# Tuning a helical minibinder against RPAC2

The starting design is an 81-residue minibinder whose two helices lie along a long helix of its target. That target is RPAC2, a subunit shared by DNA-directed RNA polymerases I and III, here from Coleoidea. The structures are models, and every effect on binding is a prediction drawn from them, not a measurement.

Target sequence: MNKYLHKVLKENRQLLETNLVPEPVIECMLETSALTPDDQEELEQEDERKTKVKKLLKMVEKKGIKCFESFLDALVRTDNTNLANVLKESRKVPTTDFDDENRKSLPHLESIDSLSQTFILHNEDHTLGNALRYVIMKDPRVEFCGYGVPHPFDKQINFRIQSKVIPAVEVLVDGLNNLDALCKIVLDEFEESVNTYKSSQQE

Starting binder: GLSEEEKKEILREYIEEQLEEMAKDYKKGLKRLAKRAKELIEESDDPEEKEFIREEYKKAKKQIDDIYLRAMKAMIDIIEQ

Structure prediction before any mutation:
């Protein structure tokens, strides 16, 4: 469940349940394919407006941020701009796309859209440098990744990334999140160590 | 467009969201390790083997903690550049 979306809808649930006429919004969301005909049929089983709105909001929350953006557009198109504005203000942070085709990425910014960049990682050494290079070089969007220690006695590394298509900073962040692969190696080594001990005791 | 302060805030919010995802993966790794260690200890009849498993668990947990701490520090370095 998207906890940000849950928060926004929960904080405004009573306002929406009290004020929203759901049928025009549902029709608009069907036109954008944010709701399916099966969803419409399920919603039509509710006679009471407030209960129908409650069910609609649960569907929007369950379907995720792309559906929520369609819901906001539907509110604007159906003369509910005031409700849409309240929900937008409840977000308070820039919205990023959460679906698979639009993986969370940085907005286009002149200073941070560089495909090639060198990062200074403080208080680090070859341990992180080698691990991070290993993980990042597996990404087919990366042309080059390497690091150096600019002064042998300094505790820092200069980590260089040349990306083909996405910002170098995004490559680095993805690489840091993919250190999970190293945690899986630790788990595998733990298991093997125990199995080896058991074998040595049985000869 | 956007001011330099606004651009830095956007990057900070992006990194903070990535840190939340990293924390989930860390918690998952620790949970898997603890579950497996518990299973192996419960399957054993040998007190010396149980002690070995406990010591190997401690080593593995320390490695996972170190990986997580270093990755977090690197994320913070990105924000501060």
């Amino acid at each position: 469940m998207n906890k940000y979306l849950h928060k926004v809808l929960k904080e405004n649930r009573q306002l929406l349940e009290t004020n929203l006429v759901p049928e025009p919004v549902i029709e608009c969301m069907l036109e954008t394919s944010a709701l399916t005909p099966d969803d419409q049929e399920e919603l039509e089983q509710e006679d009471e407006r407030k209960t129908k709105v409650k069910k609609l909001l649960k569907m929007v929350e369950k379907k995720g941020i792309k559906c929520f953006e369609s819901f906001l557009d539907a509110l604007v198109r159906t003369d509910n701009t005031n409700l849409a504005n309240v929900l937008k203000e409840s977000r308070k942070v820039p919205t990023t796309d959460f679906d698979d085709e639009n993986r969370k990425s940085l907005p286009h910014l002149e200073s941070i859209d560089s495909l090639s960049q060198t990062f200074i990682l403080h208080n680090e050494d070859h341990t992180l440098g080698n691990a991070l290079r290993y993980v990042i070089m597996k990404d087919p969007r990366v042309e080059f990744c390497g690091y150096g220690v600019p002064h042998p006695f300094d505790k820092q590394i200069n980590f260089r990334i040349q990306s083909k298509v996405i910002p170098a900073v995004e490559v680095l962040v993805d690489g840091l999140n993919n250190l999970d692969a190293l945690c899986k190696i630790v788990l595998d080594e733990f298991e093997e160590s125990v199995n080896t001990y058991k074998s040595s005791q049985q000869e | 467009g956007l001011s330099e302060e606004e651009k830095k805030e956007i990057l900070r919010e992006y990194i903070e969201e990535q840190l939340e995802e990293m924390a989930k993966d860390y918690k998952k790794g620790l949970k898997r390790l603890a579950k497996r260690a518990k299973e192996l200890i419960e399957e054993s009849d040998d007190p010396e083997e149980k002690e070995f498993i406990r010591e190997e668990y401690k080593k593995a947990k320390k490695q996972i903690d170190d990986i997580y701490l270093r990755a977090m520090k690197a994320m913070i370095d990105i924000i501060e550049q």

At one end of the interface, the binder's Leu33, Ala37, Leu40, Ile53 and Ala60 gather around target Phe190. In the middle, binder Ile64 and Ile67 meet target Cys183. At the other end, binder Tyr14 and Met75 cover target Val173.

Each step makes a change to the parent sequence, meaning the best design so far. A change carries forward only if it is predicted to improve binding.

## Step 1: Ile64→Arg

Ile64→Arg, in the binder's second helix, is predicted to leave binding about the same. Isoleucine rests against target Cys183 and Val186, while arginine keeps only Cys183 and the binder shifts. Arginine's long hydrocarbon stem may partly stand in for the hydrophobic residue it replaces.

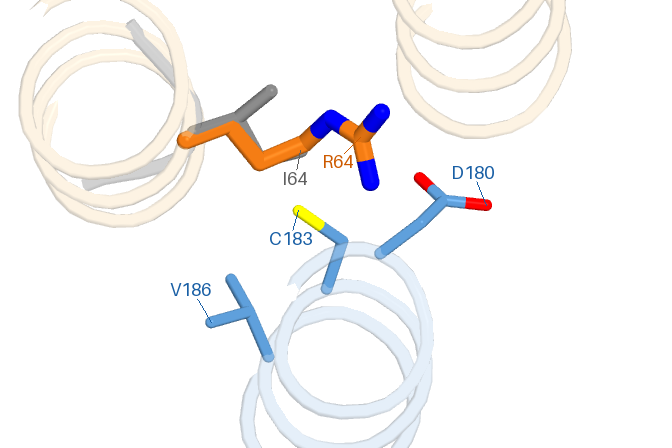
Ile64→Arg near target Asp180, Cys183 and Val186, with the old binder overlaid on the new pose, the old side chain gray, the new one orange and target residues blue. In every panel, a dashed line is a polar contact in that particular model; the description keeps to bonds found in a majority of the models.

## Step 2: Glu17→Arg

In the first helix, Glu17→Arg makes little difference to predicted binding. Glutamate lies against target Lys104, but arginine finds no stable partner, as might be expected beside another positive charge. Binder Met22 also loses touch with target Leu176. Neither loss appears costly.

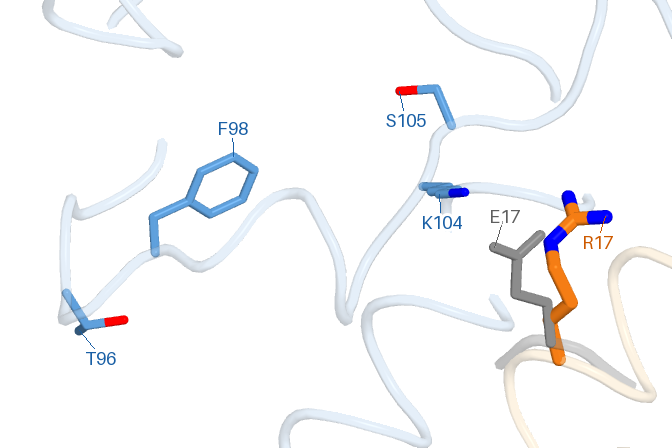
Glu17→Arg with target Thr96, Phe98, Lys104 and Ser105.

## Step 3: Asp25→Ser

With Asp25→Ser in the first helix, predicted binding holds steady. Aspartate grazes target Asn177, and the small, neutral serine only brushes target Asp180. Elsewhere, binder Tyr68 reaches target Cys183 while binder Ala60 leaves target Phe190. The parent sequence keeps its aspartate.

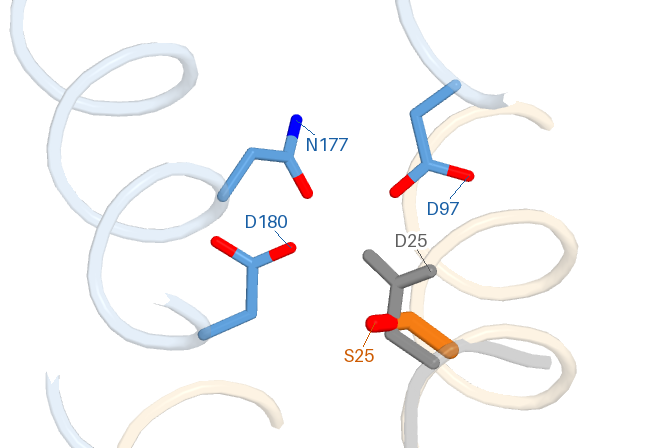
Asp25→Ser beside target Asp97, Asn177 and Asp180.

## Step 4: Ala60→Val

Ala60→Val, in the second helix, is predicted to neither improve nor impair binding. Valine retains alanine's contact with target Phe190 and adds Val186, which binder Ile64 gives up. Binder Phe52 and Tyr68 also gain target Val194 and Cys183, respectively. The extra methyl groups seem to fit, but the rearranged packing brings no net benefit.

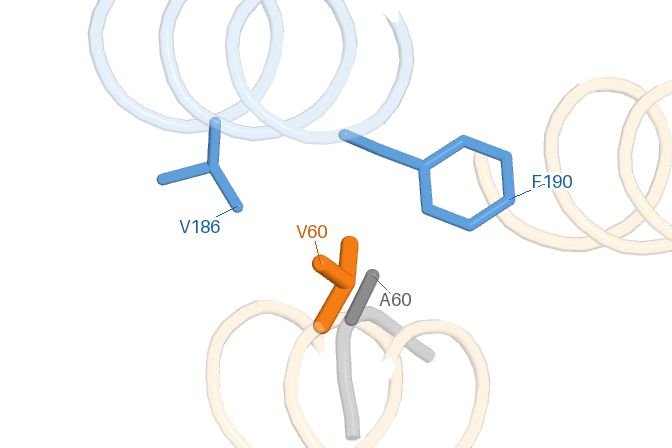
Ala60→Val next to target Val186 and Phe190.

## Step 5: Glu20→Arg

The charge reversal Glu20→Arg leaves predicted binding essentially unchanged. The binder settles into a different position, but neither side chain at this first-helix site holds a consistent contact with the target in these models. That may be why its charge matters so little.

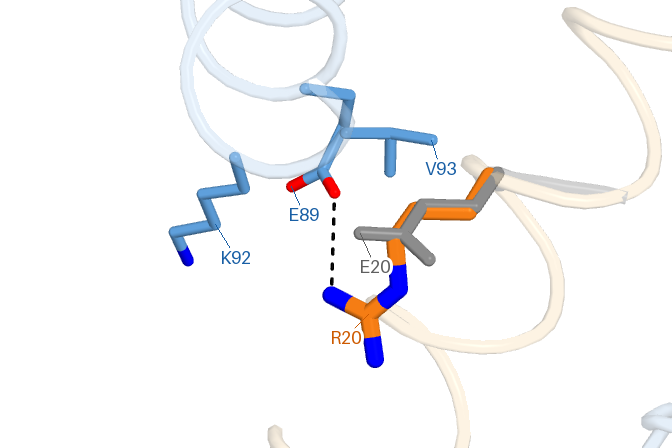
Glu20→Arg with target Glu89, Lys92 and Val93, the old binder superimposed on the new pose.

## Step 6: Leu33→Ile

Leu33→Ile has no clear effect on predicted binding. From the first helix, both residues sit against target Leu187 and Phe190. They are equal in size and differ in where they branch, a distinction this hydrophobic patch apparently tolerates.

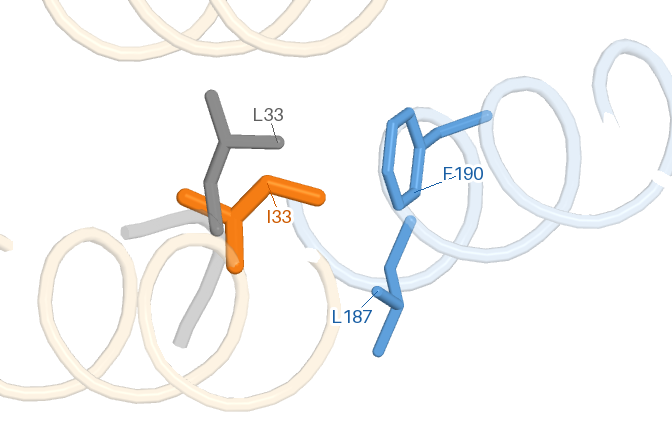
Leu33→Ile alongside target Leu187 and Phe190.

## Step 7: Glu17→Asp

Shortening an acidic side chain with Glu17→Asp keeps predicted binding about level. Aspartate preserves glutamate's contact with target Lys104 and adds a salt bridge to it. Since arginine loses this contact without penalty, the pairing probably contributes little, perhaps because the lysine belongs to a loop.

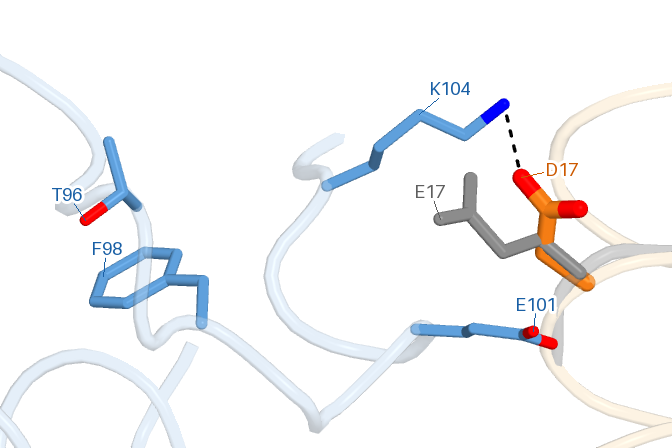
Glu17→Asp with target Thr96, Phe98, Glu101 and Lys104.

## Step 8: Asp25→Asn

Asp25→Asn is predicted to bind much like the parent sequence. As with serine, a faint contact with target Asn177 gives way to a faint one with Asp180, and binder Tyr68 picks up target Cys183. Asparagine is close to aspartate in shape, so simply removing the negative charge here seems insufficient.

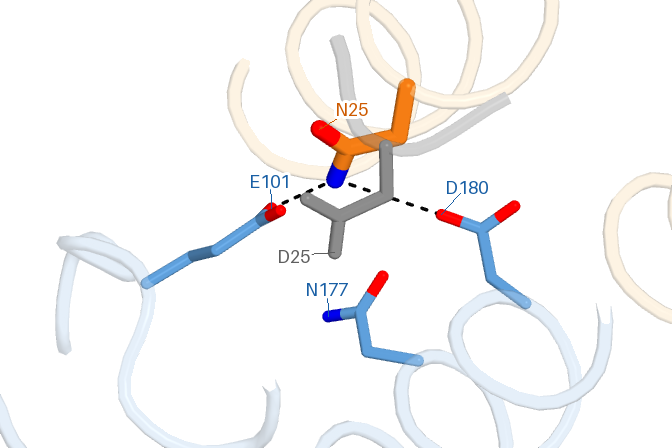
Asp25→Asn near target Glu101, Asn177 and Asp180.

## Step 9: Asp25→Lys

Asp25→Lys is predicted to improve binding, and it enters the parent sequence. Where aspartate only skims target Asn177, lysine lies against target Asp180. The binder shifts, and its Met75 loses contact with target Val173.

Serine and asparagine remove the same negative charge without benefit, which suggests that lysine's reach, its positive charge or both suit the acidic Asp180. The model shows no salt bridge between them at this step.

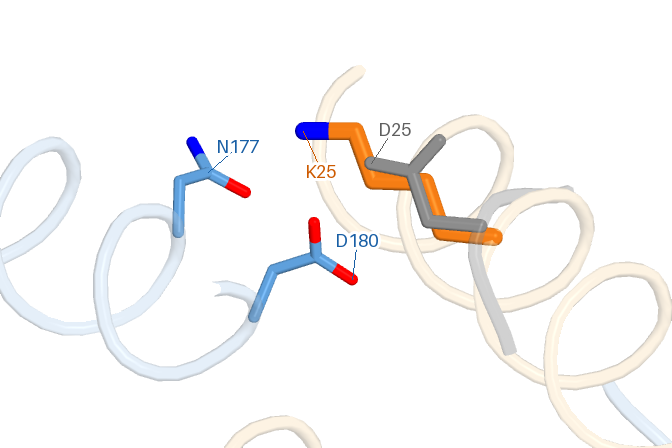
Asp25→Lys with target Asn177 and Asp180, the old binder aligned to the new pose.

## Step 10: Lys73→Arg

In the second helix, Lys73→Arg hardly alters predicted binding. Lysine makes glancing contact with target Asn12, Val86, Ser90 and Asn123. Arginine settles against Asn123, hydrogen-bonds to its backbone and forms a salt bridge with target Glu124. Polar groups must shed water to pair up, a cost that may cancel the gain.

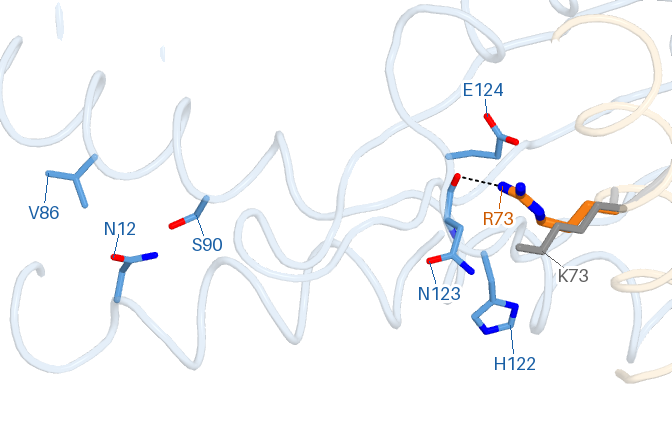
Lys73→Arg among target Asn12, Val86, Ser90, His122, Asn123 and Glu124.

## Step 11: Met22→Leu

After Met22→Leu in the first helix, predicted binding stays roughly where it is. Methionine leans on target Asn177, whereas the shorter, branched leucine just grazes Leu176 and Asn177. Binder Phe52 also parts from target Ser193. The interface seems able to absorb this loosening.

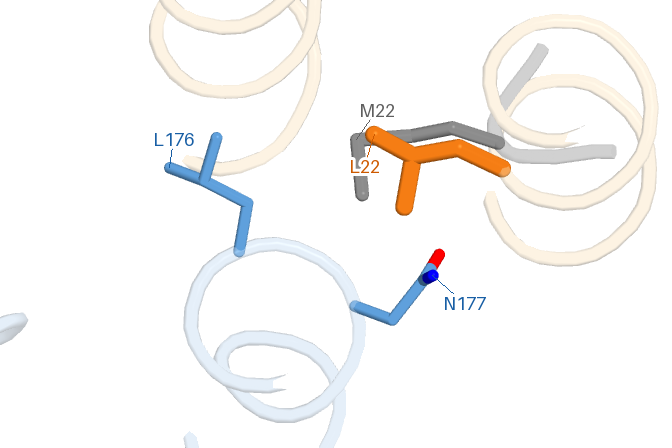
Met22→Leu beside target Leu176 and Asn177.

## Step 12: Ile67→Phe

Ile67→Phe, in the second helix, is predicted to impair binding. In the parent sequence, isoleucine nestles against target Leu179 and Leu182, but phenylalanine keeps only Leu182. Binder Ala60 loses target Phe190, although binder Ile10 gains target Leu109. The large, flat ring probably fits between the helices less well than a compact aliphatic chain, and isoleucine stays.

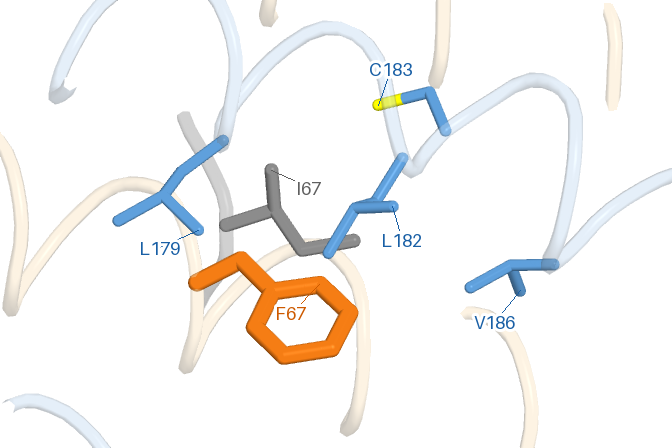
Ile67→Phe with target Leu179, Leu182, Cys183 and Val186.

## Step 13: Ala60→Leu

For Ala60→Leu, the prediction is impaired binding, and the change is dropped. Like valine, leucine keeps target Phe190 and adds Val186. This time, however, the binder moves: its Arg32, Gln63 and Ile67 lose target Leu187, Val186 and Leu182, respectively, while its Lys7 gains target Ser111.

Valine is tolerated here, albeit in an earlier parent sequence, so the likely problem is a size limit. Leucine may claim its own contacts by pushing other residues away from theirs.

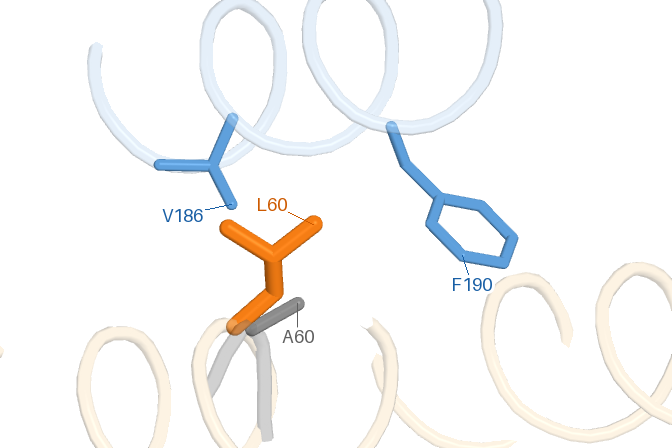
Ala60→Leu near target Val186 and Phe190, with the old binder overlaid on the new pose.

## Step 14: Arg32→Lys

Arg32→Lys, in the first helix, is predicted to be neutral for binding. Both side chains touch target Leu187, and the only loss is between binder Phe52 and target Ser193. Either residue's hydrocarbon stem can presumably serve against the leucine.

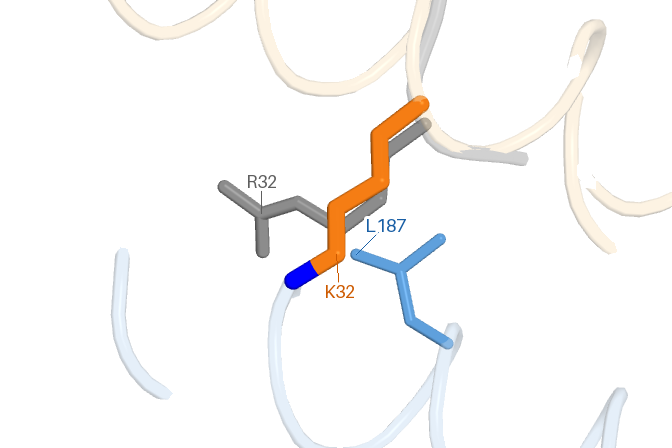
Arg32→Lys next to target Leu187.

## Step 15: Gly29→Asp

Gly29→Asp, in the first helix, is predicted to improve binding and is carried forward. Its own contacts do not explain why, since glycine and aspartate both merely skirt target Cys183 and Leu187. One helical turn away, though, binder Lys25 now forms a salt bridge with target Asp180.

Aspartate might help orient that lysine, or replacing flexible glycine might steady the helix. The change is tried only with Lys25 present, so its effect alone is unknown.

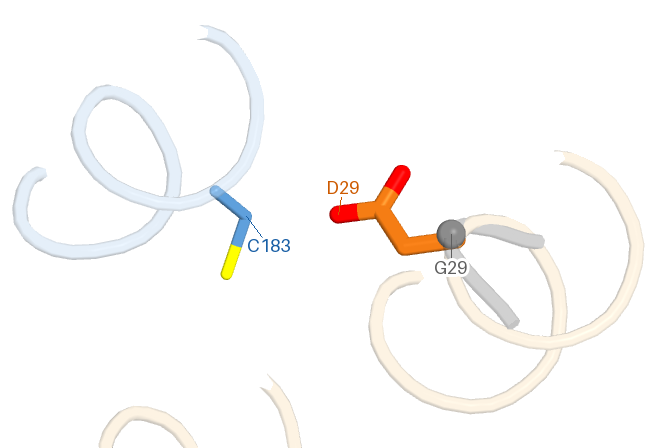
Gly29→Asp beside target Cys183.

## Step 16: Leu40→Phe

With Leu40→Phe in the first helix, predicted binding is little changed. The ring keeps leucine's contacts with target Phe190 and Val194 and extends to Glu191, while binder Glu43 gains a salt bridge to target Lys198. There appears to be room for an aromatic residue here, but no reward for it.

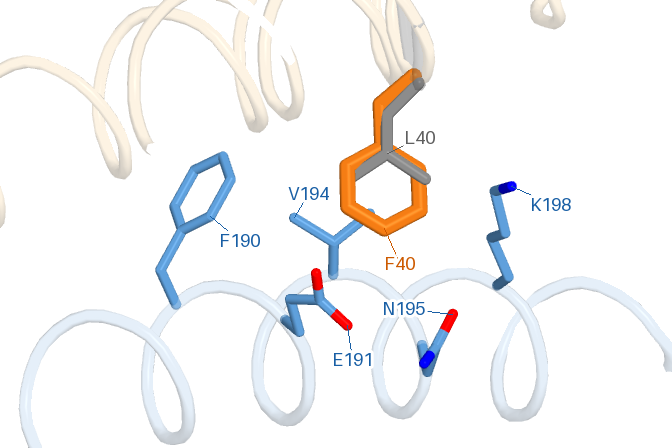
Leu40→Phe with target Phe190, Glu191, Val194, Asn195 and Lys198.

## Step 17: Asp77→Gln

Asp77→Gln, near the end of the second helix, leaves predicted binding on a par with the parent sequence. Both residues touch target His122 and hydrogen-bond to its backbone, so that bond does not seem to need a charge. Glutamine also reaches target Leu121. Binder Lys7, Lys8 and Tyr14 gain contacts with target Asp113, Ile112 and Asp174, respectively, without evident benefit.

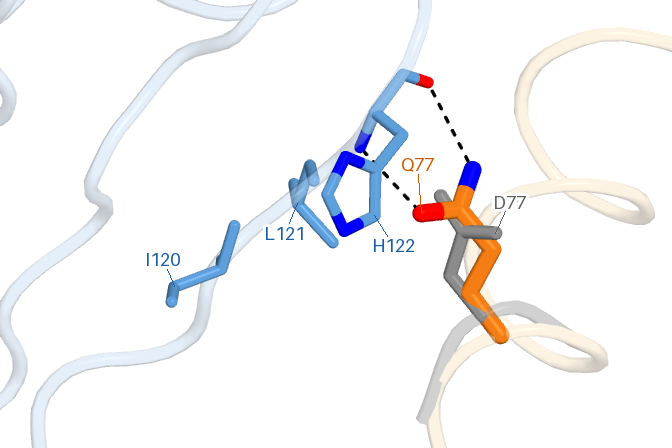
Asp77→Gln alongside target Ile120, Leu121 and His122.

## The resulting design

The best design carries Asp25→Lys and Gly29→Asp. Together they are predicted to improve binding greatly over the start, and the interface is modeled with confidence.

Final binder: GLSEEEKKEILREYIEEQLEEMAKKYKKDLKRLAKRAKELIEESDDPEEKEFIREEYKKAKKQIDDIYLRAMKAMIDIIEQ

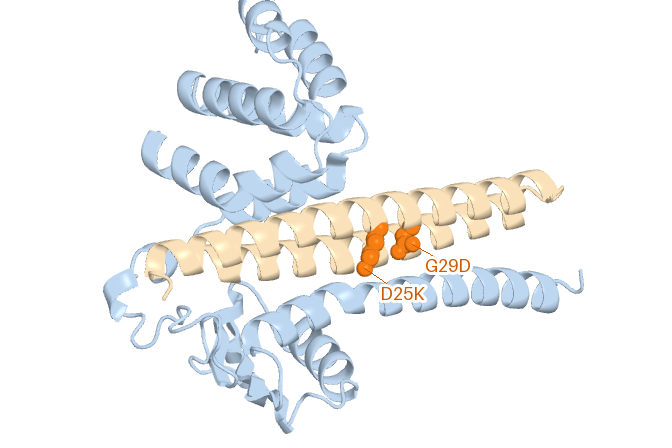
The final complex, with the target pale blue, the binder pale orange and the changed side chains, Lys25 and Asp29, as orange spheres.

## What this target wants from a binder

The predictions favor a hydrophobic strip that follows the target helix from Val169 to Tyr197. Binder positions 33, 37, 40, 53 and 60 surround target Phe190, positions 64 and 67 cover the stretch from Leu179 to Leu187, and positions 14, 74, 75 and 78 meet Leu172, Val173 and Leu176. Many of these are never varied, so their importance is inferred from the structure.

Within that strip, the models favor a small residue at binder position 60, alanine or valine, and isoleucine at 67. Leucine at 60 and phenylalanine at 67 are the changes to avoid. Other sites are more forgiving: 33 accepts isoleucine, 40 phenylalanine and 64 even arginine.

Beside the strip, the predictions favor a long, positive lysine at binder position 25 facing target Asp180, together with aspartate at 29. Binder Arg36 and Arg70 form salt bridges with other acidic target residues, while Gln18, Glu56 and Asp77 supply hydrogen bonds. Extra salt bridges from positions 17 and 73 bring no predicted gain, so a new contact is best judged by how the whole interface responds.